The starting design was an antibody Fv that sat against a helix of the DNA-binding transcriptional regulator BolA from Alphaproteobacteria. All structures and binding outcomes described here were computed, and none was measured experimentally.

Target sequence: MSRADEIQSKLEAAFEASQIEVRNDSGRHAGHSGDDGSGESHFHVVLRAPEFAGQSRIARHRAVHSALGPELVSAIHALSLDLDT

Starting design: VH: EVQLVESGGGLVQPGGSLRLSCAASGFTFSDFNMNWVRQAPGKGLEWVGEIILILSIWTTHYAESVKGRFTISRDDSKNSLYLQMNSLKTEDTAVYYCARDRADYEDSDDPTYKEAPWGQGTTVTVSS VL: DIVMTQTPLSLSVTPGQPASISCKSSQSGVDTDFSRMLNWVLQKPGQSPQRLIYEASKRDSGVPDRFSGSGSGTDFTLKISRVEAEDVGVYYCMQNLLTTTFGQGTKLEIK

Structure prediction before any mutation:
Amino acid sequence: MSRADEIQSKLEAAFEASQIEVRNDSGRHAGHSGDDGSGESHFHVVLRAPEFAGQSRIARHRAVHSALGPELVSAIHALSLDLDT
Amino acid sequence: EVQLVESGGGLVQPGGSLRLSCAASGFTFSDFNMNWVRQAPGKGLEWVGEIILILSIWTTHYAESVKGRFTISRDDSKNSLYLQMNSLKTEDTAVYYCARDRADYEDSDDPTYKEAPWGQGTTVTVSS
Amino acid sequence: DIVMTQTPLSLSVTPGQPASISCKSSQSGVDTDFSRMLNWVLQKPGQSPQRLIYEASKRDSGVPDRFSGSGSGTDFTLKISRVEAEDVGVYYCMQNLLTTTFGQGTKLEIK
Repeated sequence: MSRADEIQSKLEAAFEASQIEVRNDSGRHAGHSGDDGSGESHFHVVLRAPEFAGQSRIARHRAVHSALGPELVSAIHALSLDLDT
Repeated sequence: EVQLVESGGGLVQPGGSLRLSCAASGFTFSDFNMNWVRQAPGKGLEWVGEIILILSIWTTHYAESVKGRFTISRDDSKNSLYLQMNSLKTEDTAVYYCARDRADYEDSDDPTYKEAPWGQGTTVTVSS
Repeated sequence: DIVMTQTPLSLSVTPGQPASISCKSSQSGVDTDFSRMLNWVLQKPGQSPQRLIYEASKRDSGVPDRFSGSGSGTDFTLKISRVEAEDVGVYYCMQNLLTTTFGQGTKLEIK
């Protein structure tokens, strides 16, 4: 199972999202800081979920990191998030 | 006027315990996430931890240096934030600040929601 | 863990002259999200810290317009266009993307 599939699965389990998009950005960062050569190091996530209503920007980031869990988050060198309702 | 006032600092021996309080006034305390930050003598600022509302649950996170020894709690009915410090070490000697996050809720028209105030600090000294 | 590295660690500036402080994060990411979690905090001598800049470039209420923040990605800058005596203190960059971490601080003095 790829990290993108794992991210998708964990977000689907945690949120009743209207949109989940997981983009592997590792090719854009080849040879840069944080690139481990695995092709699984850099991800961008678009998540649109009603659970974010009334939540601060910080709280939204924390909710996603909690949903992914510390093992997955630590395995990713860079994770960028575009979070909204 | 938004205010945060820390108390409960003092002198304690290594291995001891203290409980710090932060009294909040001038804003709706239950709407805001809170932080504890400390500053050792002559040193920079170090984040201690937070209590933050994640999906309707007040959740705490801690710096590795204090995890397992410190516990953050809040009592919204008393507009108060707490830091329980156990198993204190000499490296825990610092001024301890409570700090309020800004709120970025789209629904708030109150400009004080964008402020991020800090208290005056309370001094903890851990020495034999 | 995200490490925030400030340069210089100390600055001595003639009043009226500009000052510039750099802050670099150890973690790269999508610029927009990290920029929204980057803050600048000032601690004046004998005072509690106060936030000056949030979301990398937005001034807090009451902060003079001689203070400006910029940057994206891993590289951020605080500039003071004309340093005044009341600007002395220690400046910290601070991120709260994953957890909260502070830079080491930059001490600004008047010479």

Residues were numbered sequentially along each chain, not by an antibody scheme. The interface centred on the target helix from Arg57 to His65. Target Arg57 formed salt bridges with heavy-chain Asp104 and light-chain Glu55, while target Arg62 paired with heavy-chain Glu50 and hydrogen-bonded to the CDR-L3 backbone. Nonpolar side chains from CDR-H2 and CDR-L1 covered target Ile58, Ala59, His61 and Ala63. Each later design was made from the best one so far, the working design, and compared with it.

Light-chain V30G and N96S seemed to leave predicted affinity intact. Gly30 exchanged the valine's contact with target Ser80 for a backbone hydrogen bond to target Leu79. Light-chain Ser96 kept the backbone bond to target Arg62 but lost the contact with target Ile58. These and other gains and losses may have offset each other, and the starting design was retained.

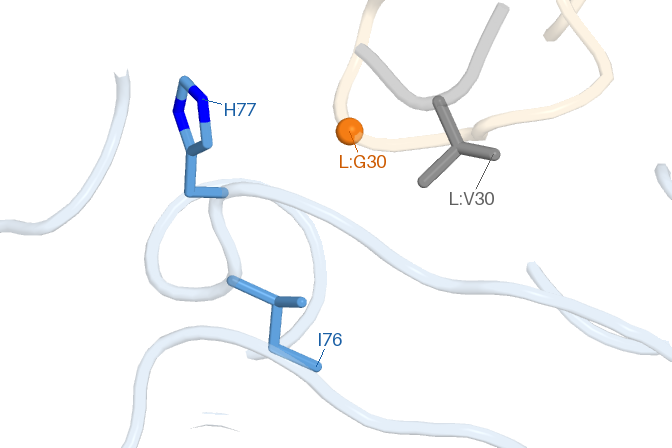
Light-chain V30G near target Ile76 and His77, with the old binder laid onto the new pose, the old side chain in gray, the new residue in orange and the target in blue. These views use one predicted model apiece and draw its polar contacts as dashes; the description keeps to bonds found in a majority of the models.

After light-chain M37Y and L98S, the binder was predicted to hold the target more loosely than the working design did. Met37 had rested against target Arg57, Ile58 and His61, and light-chain Leu98 against target His65. The variant could not be placed reliably, so crowding by tyrosine and lost packing from serine were only possible explanations.

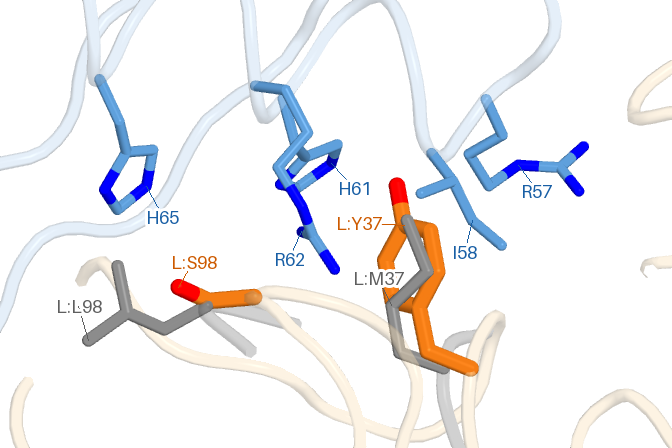
Light-chain M37Y and L98S laid onto the earlier pose, with target Arg57, Ile58, His61, Arg62 and His65.

In the heavy-chain I54T and Y105S variant, modelled binding was weaker than in the working design. Ile54 had contacted target Arg62 and Ala63, and heavy-chain Tyr105 had lain along the target's Gly54–Ser56 loop. Both replacements were smaller and more polar and may have buried less surface, although no dependable structure emerged.

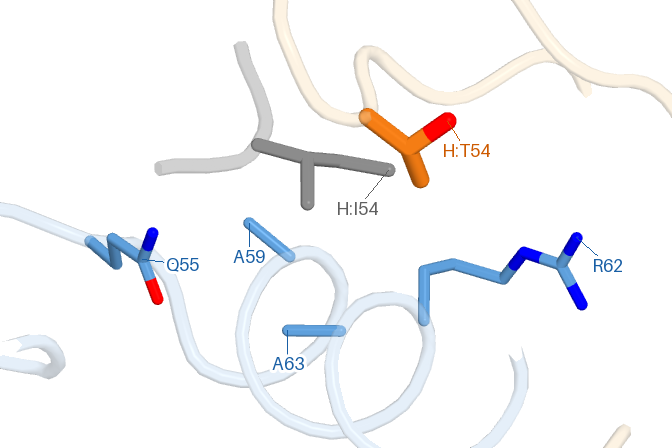
Heavy-chain I54T with target Gln55, Ala59, Arg62 and Ala63.

Heavy-chain L55H with light-chain D33T and L98S appeared to diminish predicted affinity. The original residues had met target Glu51 and Ala63, His61, and His65, respectively. Replacing two leucines with polar residues plausibly cost packing, but the new arrangement was uncertain and no mutation could be singled out.

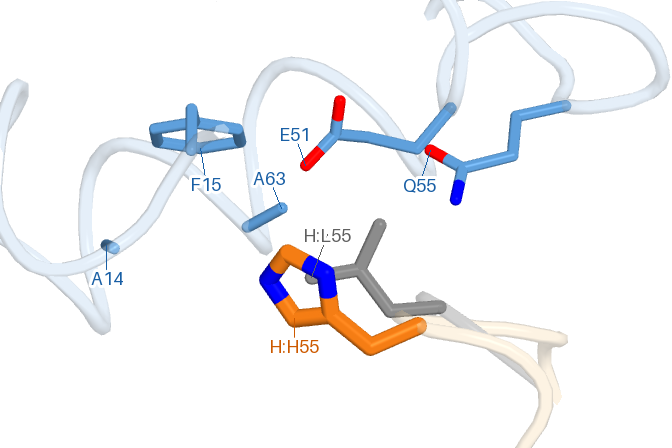
Heavy-chain L55H with target Ala14, Phe15, Glu51, Gln55 and Ala63.

After heavy-chain L53G and light-chain N96L, the expected hold on the target was looser. Heavy-chain Leu53 had only grazed target Gln55 and Ala59, whereas light-chain Asn96 had contacted target Ile58 and bonded through its backbone to target Arg62. A flexible glycine or a nonpolar leucine could have altered either loop, but no trustworthy pose was available to confirm this.

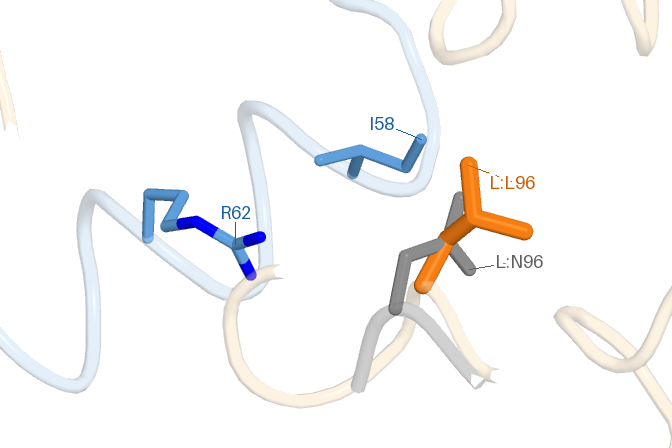
Light-chain N96L laid onto the earlier pose, with target Ile58 and Arg62.

In the design with heavy-chain S56N and light-chain G29L and L98F, predicted binding was about as strong as in the working design. Light-chain Phe98 reached target Val73 as well as His65, and its backbone bond to target Arg62 passed to light-chain Thr99. Heavy-chain Asn56 remained peripheral, and light-chain Leu29 made no consistent contact. The aromatic ring seemed to be accommodated, but the mutations were not carried forward.

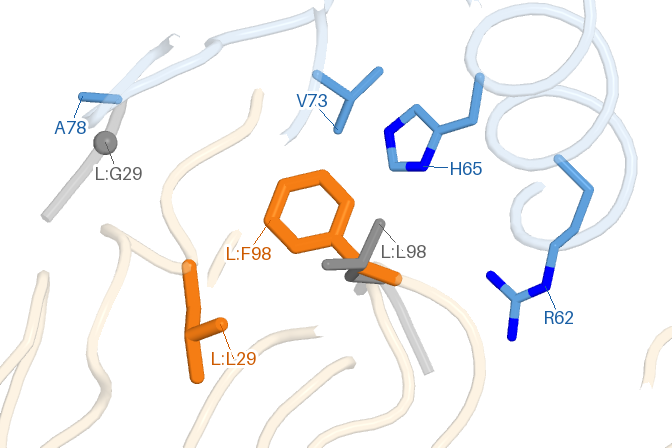
Light-chain L98F and G29L with target Arg62, His65, Val73 and Ala78.

Heavy-chain D104E with light-chain N96D and L97V seemed to lower computed affinity. Heavy-chain Asp104 had formed a salt bridge with target Arg57, and both light-chain residues had offered backbone bonds to target Arg62. The variant had no well-defined pose, suggesting that added negative charge near these arginines was not sufficient for a good fit.

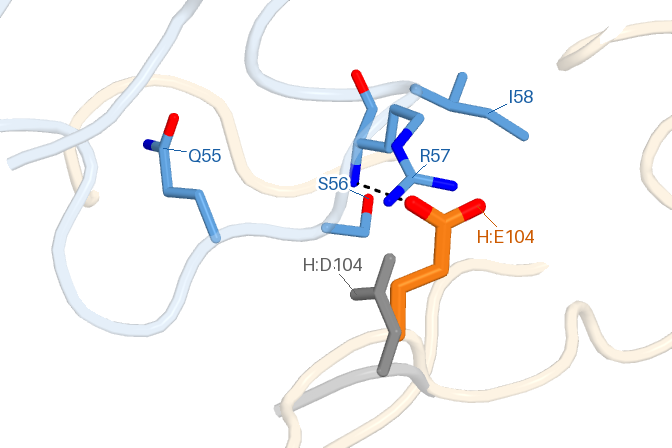
Heavy-chain D104E with target Gln55, Ser56, Arg57 and Ile58.

After light-chain R36G and M37F, the binder was predicted to hold the target more tightly. Light-chain Arg36 had placed a positive charge beside target Arg57, to which the glycine instead made a backbone hydrogen bond. Light-chain Phe37 covered target Arg57, Ile58 and His61, as methionine had, but with a rigid ring. Better packing or reduced repulsion could have contributed, and this became the working design.

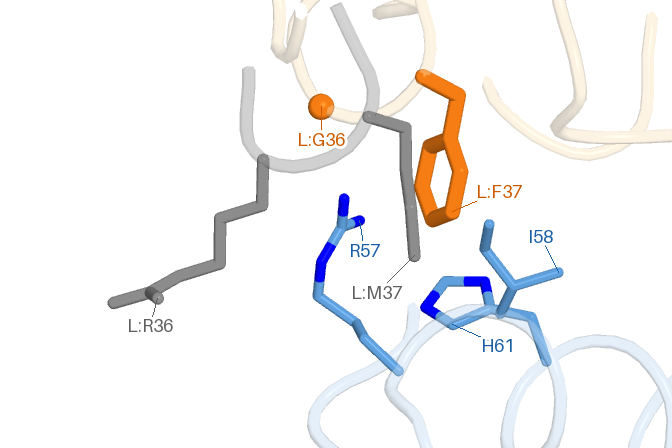
Light-chain M37F and R36G with target Arg57, Ile58 and His61.

In the design with heavy-chain I52R and light-chain T32S and G36R, modelled binding was stronger than in the working design. The pose shifted. Heavy-chain residue 52 left target Ile58 and Ala59 to lie against target Arg62 despite their like charges, and heavy-chain Glu50 lost its salt bridge. Light-chain residue 32 moved from target Ala78 to Ser80 and made a backbone bond with target Leu79 in the same strand. Light-chain Arg36 returned beside target Arg57, so glycine there was evidently dispensable. All three mutations were carried forward.

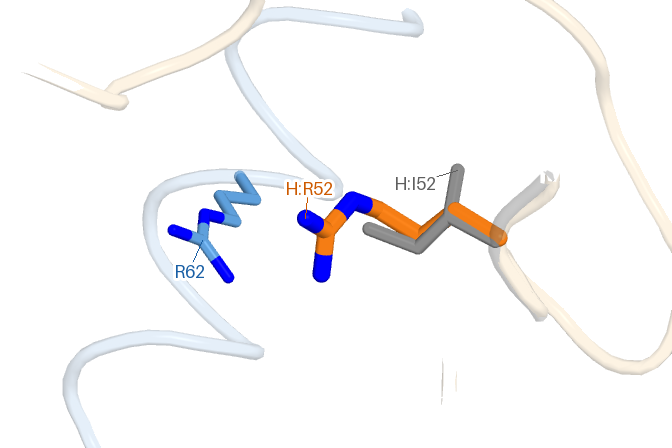
Heavy-chain I52R beside target Arg62, with the old binder laid onto the new pose.

Heavy-chain I54Y and light-chain L98Y appeared to diminish predicted affinity sharply. In the shifted pose, heavy-chain Ile54 had rested on target Ala63 and Ser66, and light-chain Leu98 on target His65 and Ser66. Two tyrosines may have been too bulky for this end of the helix, though their placement could not be established.

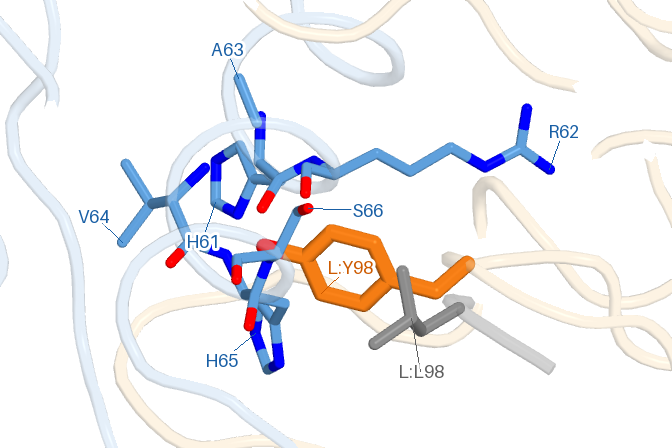
Light-chain L98Y laid onto the earlier pose, with target His61 through Ser66.

After heavy-chain I54T with light-chain N96S and L97V, the computed hold was far looser. Light-chain Asn96 had bonded to target Arg62 through both side chain and backbone, and light-chain Leu97 had bonded to the same arginine while contacting target His65. Shortening these residues along with heavy-chain Ile54 probably removed support from the helix, but the resulting complex was too uncertain to interpret.

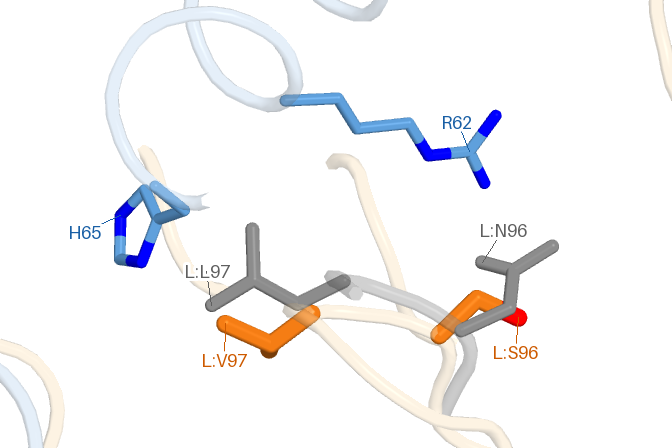
Light-chain L97V and N96S laid onto the earlier pose, with target Arg62 and His65.

In the heavy-chain I54P and light-chain G29Q variant, predicted binding was much weaker. Heavy-chain Ile54 had covered target Ala63 and Ser66, and light-chain Gly29 had shared a backbone hydrogen bond with target Leu79. No reliable pose was obtained. Introducing proline and removing glycine both restrict backbone geometry, so either loop may have been distorted.

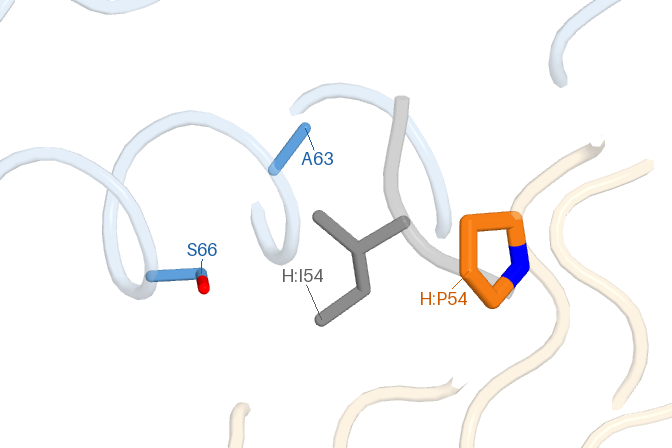
Heavy-chain I54P laid onto the earlier pose, with target Ala63 and Ser66.

Heavy-chain D104N and Y105H seemed to enhance predicted affinity. Asp104, by then no longer paired with target Arg57, had bonded to target Ser56 and contacted target Ala59. The asparagine only brushed this region, and the histidine stayed as marginal as the tyrosine had been. A few contacts elsewhere were also lost, so the contacts did not explain the gain. Both mutations entered the working design.

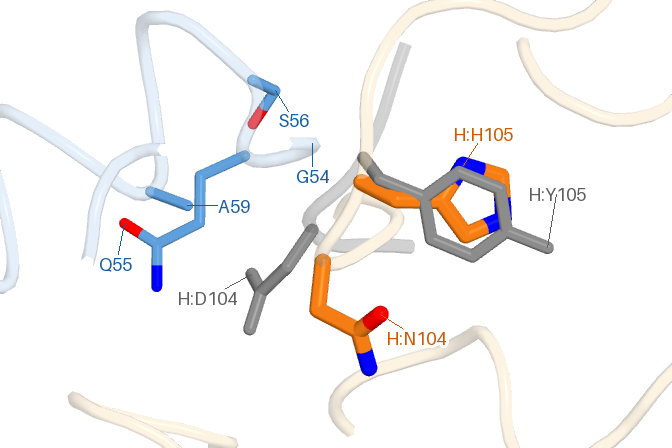
Heavy-chain D104N and Y105H with target Gly54, Gln55, Ser56 and Ala59.

After heavy-chain N104V and light-chain S32Y, the binder was expected to hold on more loosely. Light-chain Tyr32 kept the serine's backbone bond to target Leu79 and spread across target Ala78 to Ser80, while heavy-chain Val104 stayed at the edge of the interface. The contacts offered no clear cause for the decline, and the pair was not retained.

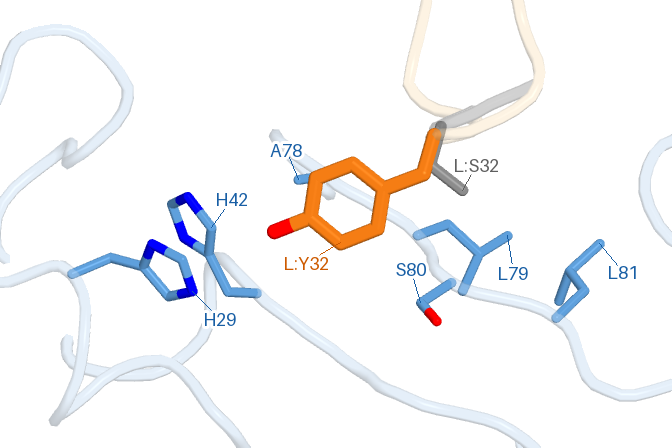
Light-chain S32Y with target His29, His42 and Ala78 through Leu81.

In the heavy-chain R52N and light-chain F37L variant, computed binding was far weaker than in the working design. Heavy-chain Asn52 lost the arginine's contact with target Arg62 and found no stable substitute. Light-chain Leu37 still met target Ile58 but no longer reached target His61. Both smaller side chains left part of the helix less covered, which probably accounted for the loss.

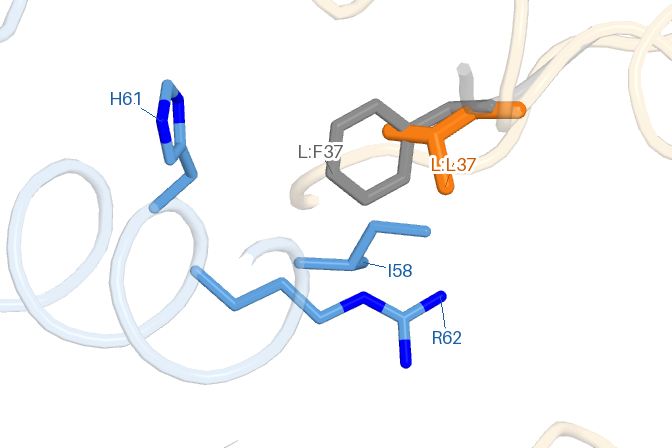
Light-chain F37L with target Ile58, His61 and Arg62.

Light-chain V30Q and R36L appeared to leave modelled affinity about the same. Gln30 kept the backbone bond to target His77 but lost the one to target Leu79, along with the contact with target Val73. Light-chain Leu36 lay against target Arg57 without bringing a like charge. These effects may have cancelled, and the working design was unchanged.

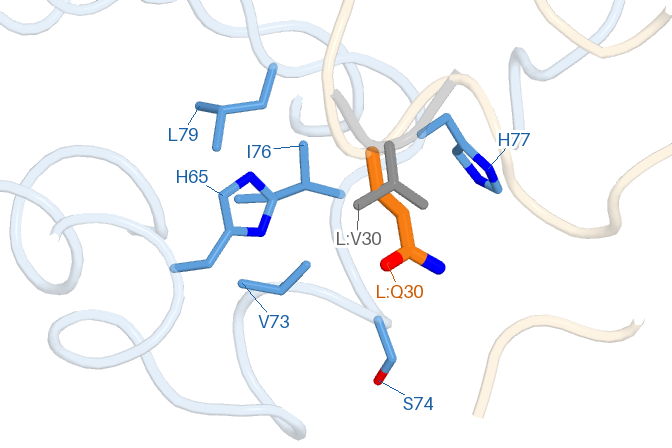
Light-chain V30Q with target His65, Val73, Ser74, Ile76, His77 and Leu79.

The best design overall carried heavy-chain I52R, D104N and Y105H with light-chain T32S and M37F. It was predicted to bind far better than the starting design, and its interface was modelled with confidence.

Final design: VH: EVQLVESGGGLVQPGGSLRLSCAASGFTFSDFNMNWVRQAPGKGLEWVGEIRLILSIWTTHYAESVKGRFTISRDDSKNSLYLQMNSLKTEDTAVYYCARDRANHEDSDDPTYKEAPWGQGTTVTVSS VL: DIVMTQTPLSLSVTPGQPASISCKSSQSGVDSDFSRFLNWVLQKPGQSPQRLIYEASKRDSGVPDRFSGSGSGTDFTLKISRVEAEDVGVYYCMQNLLTTTFGQGTKLEIK

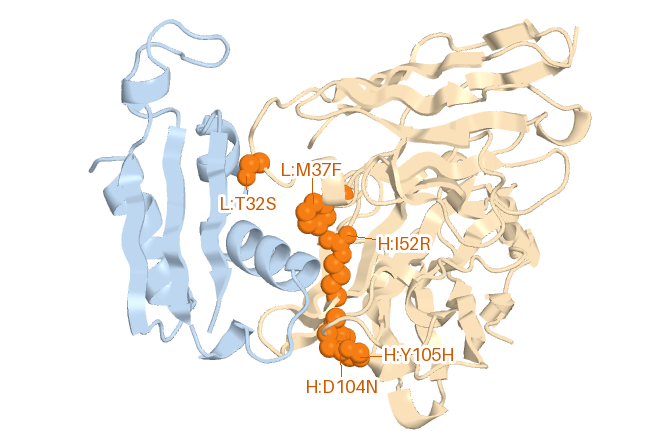
The final complex, with the target in pale blue, the binder in pale orange and the side chains that differ from the start as orange spheres.

The predictions favored close coverage of the target helix from Arg57 to Ser66. This came from phenylalanine at light-chain 37 over target Ile58 and His61, a long arginine at heavy-chain 52 against target Arg62, and aliphatic side chains at heavy-chain 54 and 55 and light-chain 97 and 98. Acidic residues met the helix's arginines, with light-chain Asp33 on target Arg57, heavy-chain Glu106 on target Arg60 and heavy-chain Asp101 on target Arg62. Backbone hydrogen bonds completed the site, from light-chain Asn96 and Leu97 to target Arg62 and from light-chain Val30 and Ser32 to the target's His77–Leu79 segment. Asparagine and histidine were preferred as a pair at heavy-chain 104 and 105, whereas light-chain 36 tolerated arginine, glycine or leucine.

The predictions disfavored designs with threonine, proline or tyrosine at heavy-chain 54, leucine or tyrosine at light-chain 37, valine at light-chain 97, serine or tyrosine at light-chain 98, or asparagine at heavy-chain 52. Because every mutation came with others, these preferences were inferred from combinations. Neither added contacts nor the presence of like charges was by itself a dependable guide to predicted binding.